The starting design is an antibody Fv set against ThiS, a bacterial sulfur carrier protein. All structures and binding effects described here are computed, not measured.

Target sequence: MSSPERITVDVNGRPVEVPPGAPVPDVLHAAGIPADRKGIAVALDGAVVPRSQWAETQVDPGAVLEVVTATQGG

Starting design: VH: EVQLVESGGGLVQPGRSLRLSCAASGFILSGSVMHWVRQAPGKGLEWVSGIVVRFGLTDYADSVKGRFTISRDNAKNSLYLQMNSLRAEDTALYYCAKLTEGPDPDDVFLEYWGQGTLVTVSS VL: DIQMTQSPSSLSASVGDRVTITCRASQSFDDDVNWFQHKPGKAPKLLIYGTSNLQSGVPSRFSGSGSGTDFTLTISSLQPEDFATYYCQQEEDLLHYTFGQGTKLEIK

This is the structural model for those sequences.
């Protein structure tokens, strides 16, 4: 029995391997980012993905995910 | 202290353009998350646009997407809203607002607001 | 997008009354709501963040609660300065906010 193929996505400039069709929360988890964090924003290939849509948003091979947190002032 | 001062509002005809400015002081804009929020006469608050300034990552309300552009000039510590193809329903008082983290970094909220600048779109 | 529906849209009350305003999200989310007070000619003022945390300088007669889809703002004993419009607000992420339509609180 062969293992499922994995795809590579870029999260904040680092490669991360996930199963094909992984939703945003699974990609965050694979990157060590808690998906239940409230003060973060996610962009997929330059477009913001609202939190209400994370679970339904799947990544393709070579996707670029940018994960940002609120910046503490100064 | 954090201060936000909006300017650039005025009376414009439908289909024309207007650029709003928000001059920030008391903090470094490039490290912030900033928003525009508007209130039409007799209506409630409506979020318009936001930007993670450091990365230039932006989003817009559906009602303005494709017509409005949020931007910044970090050297001037200023935020902008370019409003193209203006419509009567864009008539509103436009506020600039700064996001702040609470004592728990997971708590984020629009703590600081400017006084607003009035945009009237009328023939 | 999440829709935030406030109830009631307006109400009349007397000084000293206890008032409860509700905010219902169109879908359950693992996040909080913020509450704002807005008076004509002034910028909106944050009252409650993270559903139940009182912002510095806000009187203790204001309180917030809720989870899932249902959130409330309570004013335990109305004062003359509390007549205003109140908004709930939900953060979907850092860049996307949704306000409720507002609840106008008027003197009876």
């Amino acid at each position: 029995m062969s293992s499922p193929e994995r795809i590579t996505v870029d999260v904040n400039g680092r490669p991360v391997e996930v199963p094909p069709g992984a939703p945003v929360p699974d990609v965050l988890h694979a990157a060590g980012i808690p998906a239940d964090r409230k003060g973060i924003a996610v962009a997929l290939d330059g477009a913001v993905v609202p939190r209400s849509q994370w679970a339904e948003t799947q990544v393709d091979p070579g996707a670029v995910l940018e994960v940002v947190t609120a910046t503490q002032g100064g | 202290e954090v201060q936000l001062v909006e300017s650039g509002g005025g009376l414009v005809q439908p289909g024309r353009s207007l650029r709003l400015s928000c001059a920030a002081s008391g903090f470094i804009l490039s490290g912030s998350v900033m928003h525009w929020v508007r209130q039409a006469p007799g209506k409630g608050l409506e979020w318009v646009s936001g930007i993670v300034v450091r990365f230039g990552l932006t989003d817009y309300a559906d009602s303005v997407k494709g017509r409005f552009t949020i931007s910044r000039d970090n050297a001037k510590n200023s935020l902008y809203l370019q409003m193209n193809s203006l419509r009567a329903e864009d008539t509103a008082l436009y506020y600039c607002a700064k996001l702040t983290e609470g004592p728990d970094p997971d708590d984020v909220f629009l703590e600081y607001w400017g006084q607003g600048t009035l945009v009237t779109v009328s023939s | 997008d999440i829709q935030m529906t406030q109830s009631p849209s307006s109400l009349s009350a007397s000084v000293g009354d206890r008032v409860t305003i509700t905010c219902r999200a169109s879908q359950s989310f693992d996040d909080d709501v913020n509450w704002f007070q807005h008076k004509p000619g002034k910028a909106p003022k944050l009252l409650i963040y993270g559903t139940s945390n009182l912002q510095s300088g806000v009187p203790s007669r204001f309180s917030g609660s809720g989870s899932g889809t249902d959130f409330t703002l309570t004013i335990s004993s109305l004062q003359p300065e509390d007549f205003a419009t109140y908004y709930c607000q939900q953060e979907e992420d850092l860049l996307h906010y949704t306000f409720g339509q507002g609840t106008k609180l008027e003197i009876k």

Residues are numbered sequentially along each chain, not by an antibody scheme. Heavy-chain V52, F55 and L57 gather around target V68, while light-chain L94 lies across target G39 to A41 and V68 to A70. Beside this largely nonpolar patch, heavy-chain D106 and light-chain D32 form salt bridges with target R37 and K38, respectively.

## Mutant 1

Heavy-chain E101S, P105S and V108S come with light-chain D93V. Originally, E101 touches target A70, V108 touches target G39, P105 has no stable contact, and D93 skims target I40, A41 and V48 to R51.

Predicted binding is reduced, and the antibody has no reliable placement. The small serines may give up useful surface, but no swap can be singled out.

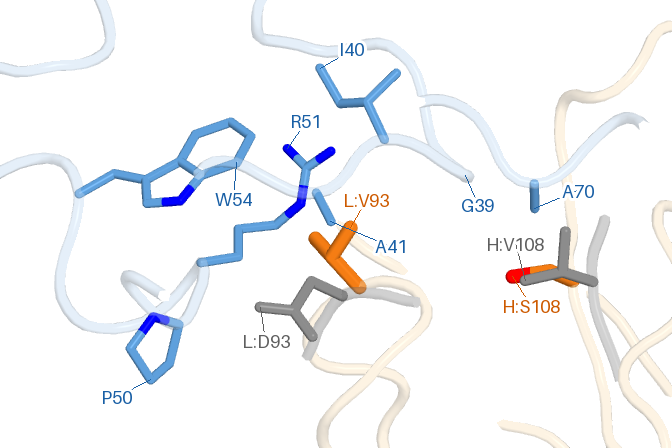
Light-chain D93V and heavy-chain V108S near target G39, I40 and R51, with old side chains gray, new ones orange and target residues blue. Dashes in these pictures mark polar contacts in a single prediction; some don't hold up in repeat predictions, and the text doesn't count them.

## Mutant 2

Heavy-chain V33R and V52K join light-chain E91D and D93E. V52 rests against target V68, while V33, E91 and D93 only graze the target, at A70, K38 and around R51, respectively.

Predicted affinity falls, with no dependable binding geometry. Long, charged side chains beside the nonpolar patch are plausible culprits.

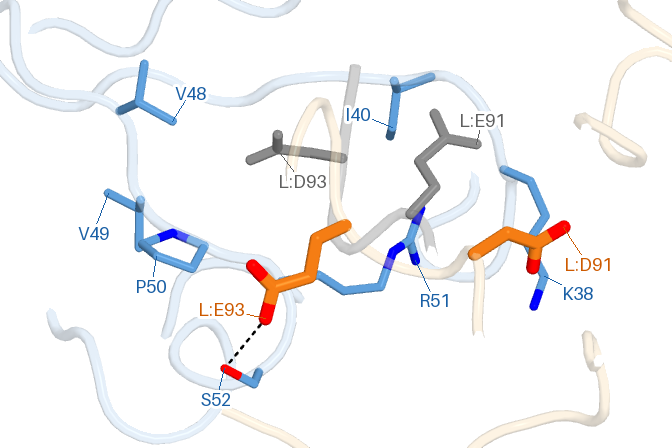
Light-chain D93E and E91D with target K38, I40 and R51.

## Mutant 3

Heavy-chain V52W and D59S accompany light-chain D93L and L94K. V52 and D59 contact target V68 and V48, respectively; D93 is peripheral, and L94 covers the central patch.

This mutant is predicted to bind more weakly, and its position is uncertain. Burying lysine or accommodating tryptophan could each be costly.

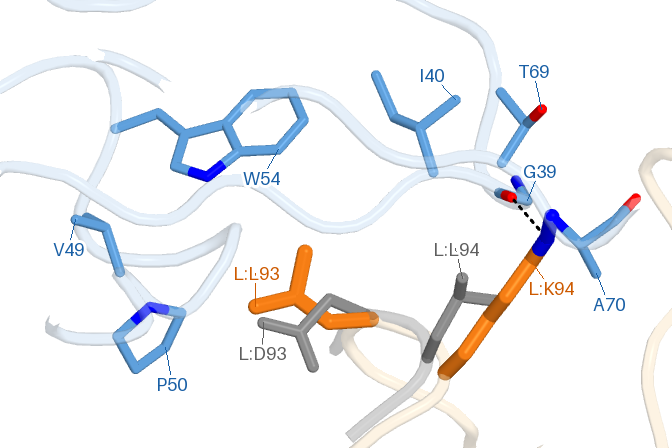
Light-chain L94K and D93L near target I40, P50 and A70.

## Mutant 4

Heavy-chain G31D and F55M are combined with light-chain D93Y and L94M. The G31 backbone hydrogen-bonds to target T71, F55 meets target V68, and D93 and L94 sit as before.

Predicted binding is essentially unchanged, so the start remains the best design so far. Both methionines keep most of their predecessors' contacts, and Y93 leans on target V48, P50 and R51, but the T71 bond disappears. Gains and losses may cancel.

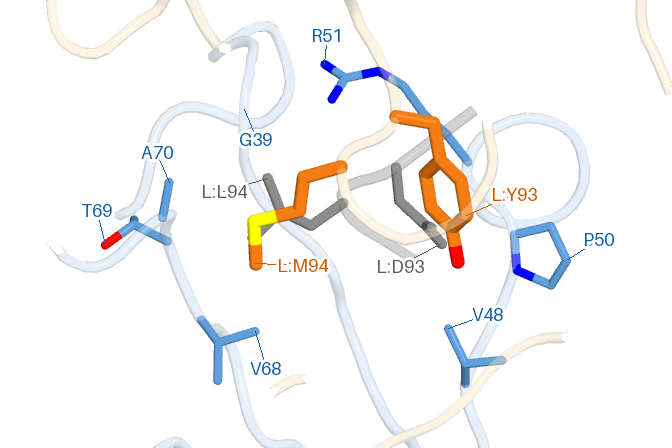
Light-chain L94M and D93Y with target V48, P50, R51 and V68.

## Mutant 5

Light-chain D30N replaces an aspartate that brushes target D36.

The swap is expected to enhance affinity greatly and is carried forward. N30 contacts target K38, light-chain F29 settles against target R51, and heavy-chain E101 hydrogen-bonds to the target T71 backbone. Asparagine probably removes repulsion between the aspartates while preserving size and polarity.

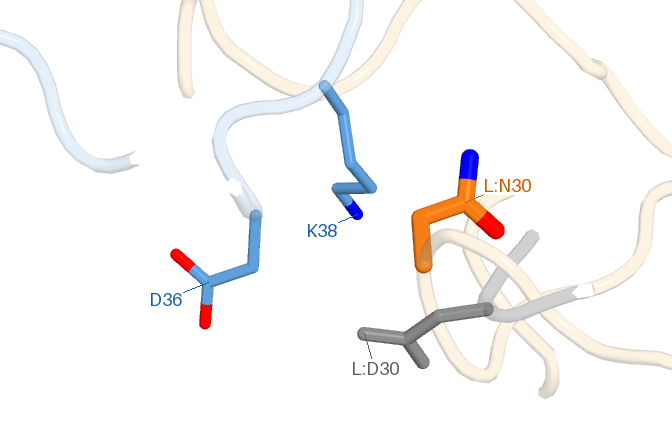
Light-chain D30N beside target D36 and K38.

## Mutant 6

Light-chain L95D changes a leucine nestled against target A41 and V48.

Predicted affinity falls sharply, and no convincing complex emerges. A carboxylate here would likely shed water without finding a polar partner.

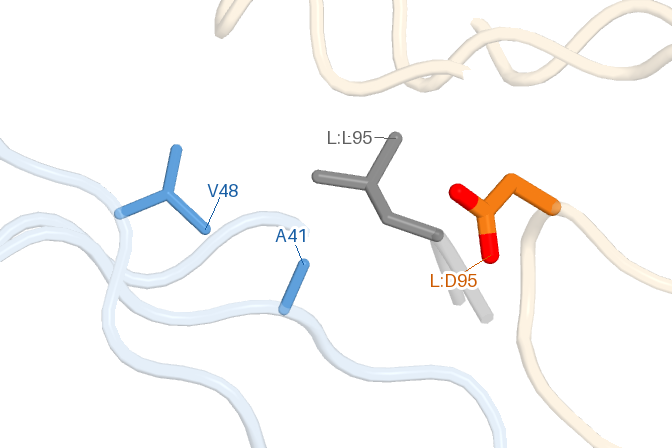
Light-chain L95D with target A41 and V48.

## Mutant 7

Heavy-chain S32D alters a serine whose backbone hydrogen-bonds to that of target G73.

Predicted binding is improved, making this the best design so far. D32 has no lasting target contact, and although heavy-chain R54 now reaches target Q72, hydrogen bonds are lost elsewhere. The contacts do not clearly explain the gain.

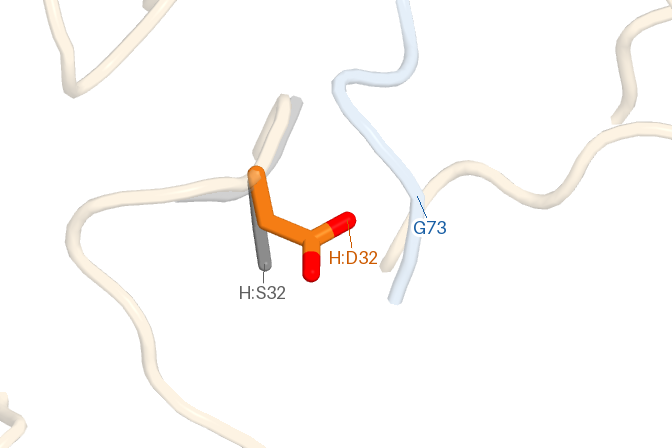
Heavy-chain S32D near target G73.

## Mutant 8

Light-chain D31Y replaces a residue that, by now, has no consistent target contact.

The swap is expected to reduce affinity. Y31 touches and hydrogen-bonds to target R51, but light-chain F29 loses its contact there and light-chain E92 loses its bond to the R51 backbone. The newcomer seems to displace better partners.

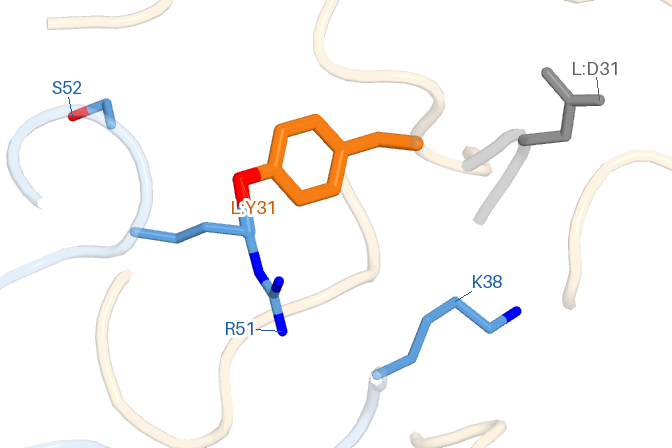
Light-chain D31Y with target K38, R51 and S52.

## Mutant 9

Heavy-chain L99I reshapes a side chain that just reaches target A70.

Predicted binding is about the same, and leucine stays. Isoleucine sits more firmly against A70, but that small nonpolar contact apparently adds little.

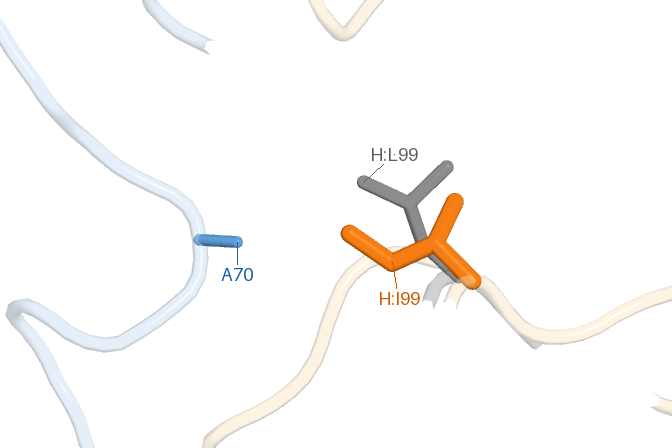
Heavy-chain L99I beside target A70.

## Mutant 10

Light-chain F29Y adds a hydroxyl to the ring lying against target R51 and S52.

The mutant is predicted to bind more weakly. Tyrosine keeps both contacts, but light-chain E92 loses its contact with R51 and its bond to that residue's backbone. The larger ring may crowd this corner.

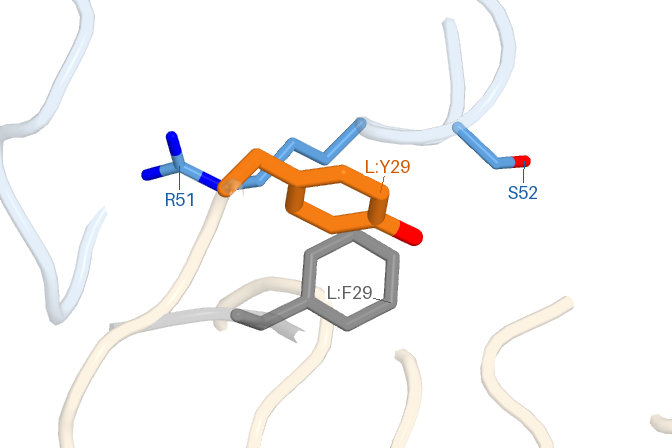
Light-chain F29Y against target R51 and S52.

## Mutant 11

Light-chain L94W enlarges the central leucine, which now also shares a backbone hydrogen bond with target I40.

Predicted binding is greatly reduced. Tryptophan covers much of the same surface but loses that bond, and both it and heavy-chain V52 lose touch with target V68. A site that seems to tolerate flexible methionine probably cannot fit a bulky, rigid ring.

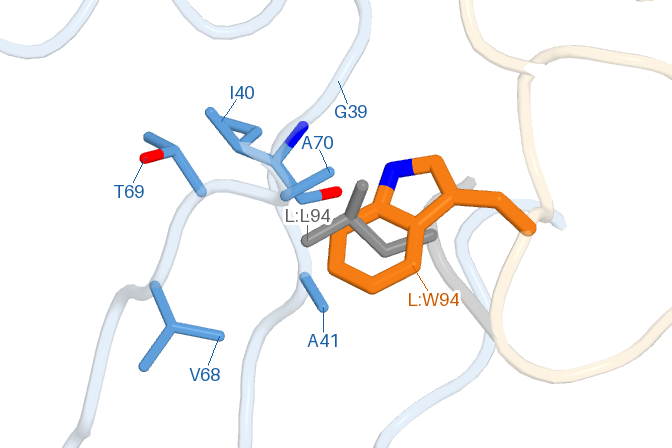
Light-chain L94W among target I40, A41, V68 and A70.

## Mutant 12

Light-chain N30F replaces the asparagine, which now hydrogen-bonds to the target D36 backbone and touches target K38.

Predicted affinity drops steeply. Phenylalanine contacts K38 and target R51 but cannot make the hydrogen bond, and light-chain E92 and D93 loosen their hold on R51. Removing charge is apparently not enough; a small polar donor seems to matter.

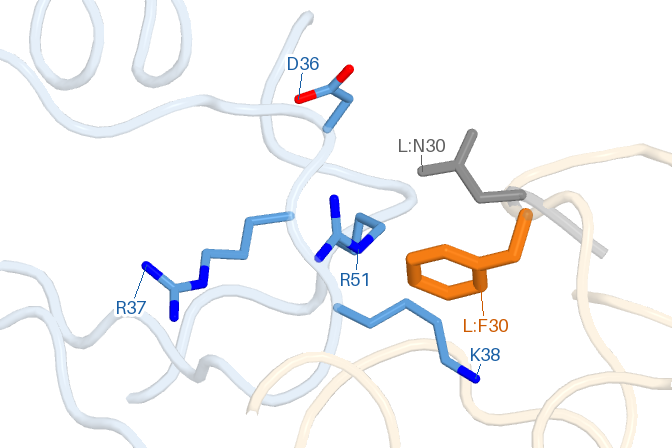
Light-chain N30F with target D36, K38 and R51.

## Mutant 13

Heavy-chain D32S restores the original serine, alongside G56S, D59G and L99V in the same chain. D32 and G56 have no persistent target contact, D59 grazes target V48 and P50, and L99 grazes target A70.

Predicted affinity rises, and all four swaps are carried forward. S32 and V99 only brush target G73 and A70, respectively, while S56 and G59 stay clear. Removing an acid near nonpolar V48 might help, but the contacts offer no clear explanation and no swap is isolated.

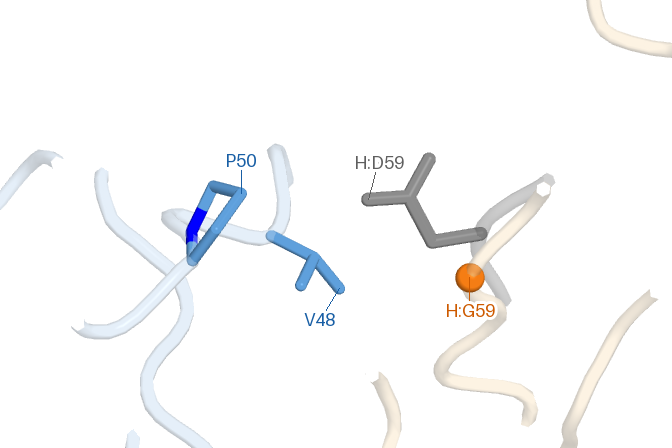
Heavy-chain D59G near target V48 and P50.

## Mutant 14

Heavy-chain G26A, G31Y and T58K come with light-chain E92Q. G26 is off the interface, G31 and T58 skim target G73 and V48, and E92 hydrogen-bonds to target R51 and S52.

Predicted binding is reduced. Q92 retains those bonds and Y31 engages target G74, but light-chain N30 lets go of target D36. That loss, or the missing charge near R51, may contribute.

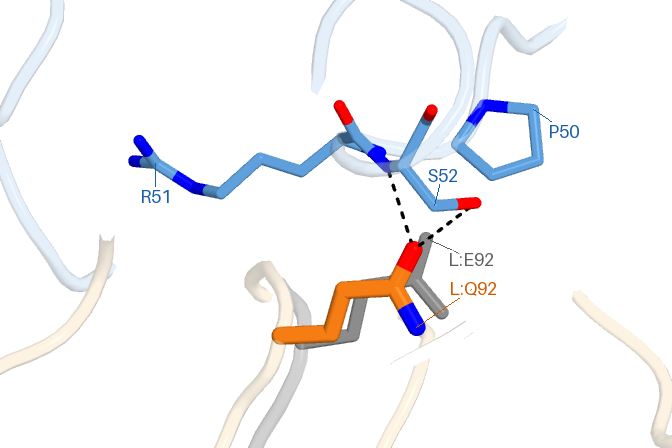
Light-chain E92Q with target P50, R51 and S52.

## Mutant 15

Light-chain F29E puts an acid in place of the ring against target R51 and S52.

This is expected to reduce affinity. Glutamate forms no stable contact despite the nearby arginine, and light-chain N30 loses target D36. The flat ring probably supports R51 in a way that charge cannot replace.

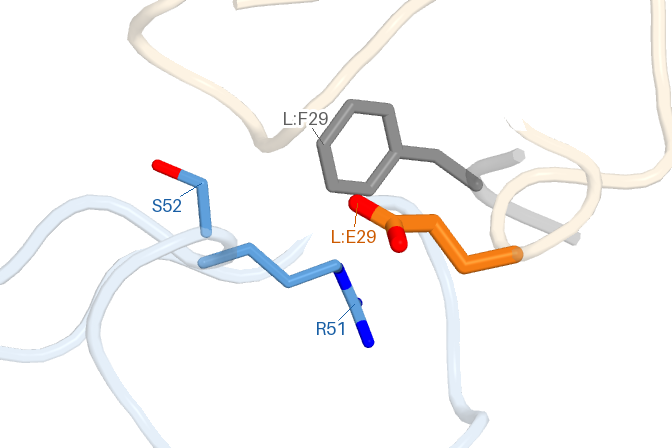
Light-chain F29E near target R51 and S52.

## Mutant 16

Light-chain E91D shortens a side chain that lightly touches target G39.

Predicted affinity falls. D91 makes no regular contact, and light-chain N30 again parts from target D36. The effect may be indirect, through the arrangement of neighboring loops.

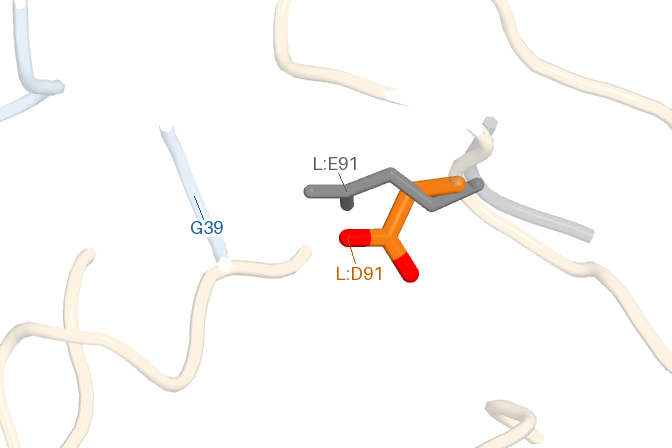
Light-chain E91D near target G39.

## Mutant 17

Heavy-chain F27Y accompanies light-chain F29W, N30I and D93G. F27 makes no firm target contact, F29 meets target R51 and S52, N30 bonds to target D36, and D93 now bonds to the R51 backbone.

The mutant is predicted to bind far more weakly. W29 keeps its contacts, but I30 shifts to target K38 and R51, and G93 scarcely reaches the target. Losing the hydrogen bonds from N30 and D93 likely hurts, though the swaps cannot be separated.

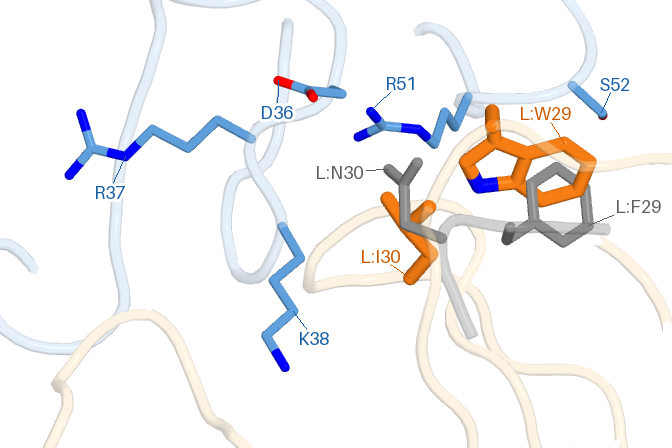
Light-chain F29W and N30I with target D36, K38, R51 and S52.

## Mutant 18

Light-chain E92Q, now alone, neutralizes the glutamate bonded to target R51 and S52.

Predicted binding is reduced. Glutamine keeps most contacts but loses a bond to the R51 backbone, and light-chain N30 releases target D36. Together with mutant 14, this suggests that the negative charge helps beside R51.

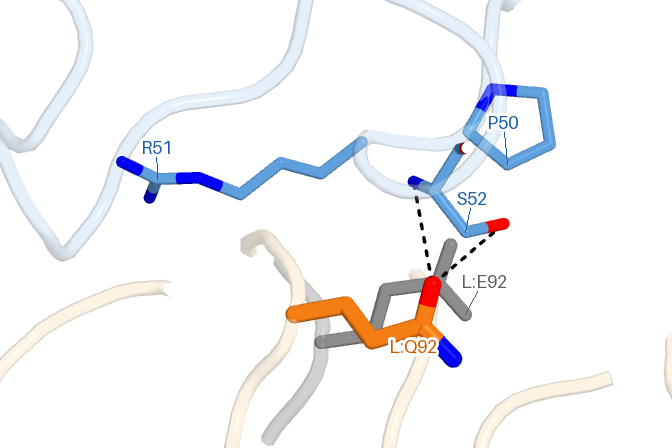
Light-chain E92Q beside target R51 and S52.

## What the target favors

Mutant 13 is the best design overall, with a confidently modelled interface and much higher predicted affinity than the start. It carries light-chain D30N and heavy-chain G56S, D59G and L99V.

Final design: VH: EVQLVESGGGLVQPGRSLRLSCAASGFILSGSVMHWVRQAPGKGLEWVSGIVVRFSLTGYADSVKGRFTISRDNAKNSLYLQMNSLRAEDTALYYCAKVTEGPDPDDVFLEYWGQGTLVTVSS VL: DIQMTQSPSSLSASVGDRVTITCRASQSFNDDVNWFQHKPGKAPKLLIYGTSNLQSGVPSRFSGSGSGTDFTLTISSLQPEDFATYYCQQEEDLLHYTFGQGTKLEIK

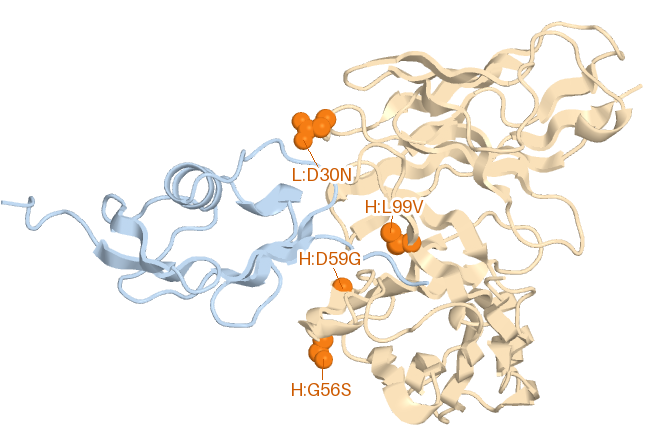
The whole final complex, with the target pale blue, the binder pale orange and side chains that differ from the start as orange spheres.

The predictions favor a snug nonpolar center. Light-chain L94 and L95 cover target G39 to A41, V48, T69 and A70, while heavy-chain V52, F55 and L57 surround target V68. They disfavor tryptophan at light-chain 94 and an acid at light-chain 95.

At the polar edge, they favor a small neutral hydrogen-bond donor at light-chain 30 for target D36, and phenylalanine at light-chain 29 with glutamate at light-chain 92 for target R51 and S52. Light-chain E91 is best left at full length. Heavy-chain D106 and D107 supply acids for target R37 and K38, although neither was varied. Avoid an acid or a large hydrophobic residue facing D36, and extra bulk around R51, where new contacts tend to cost existing ones.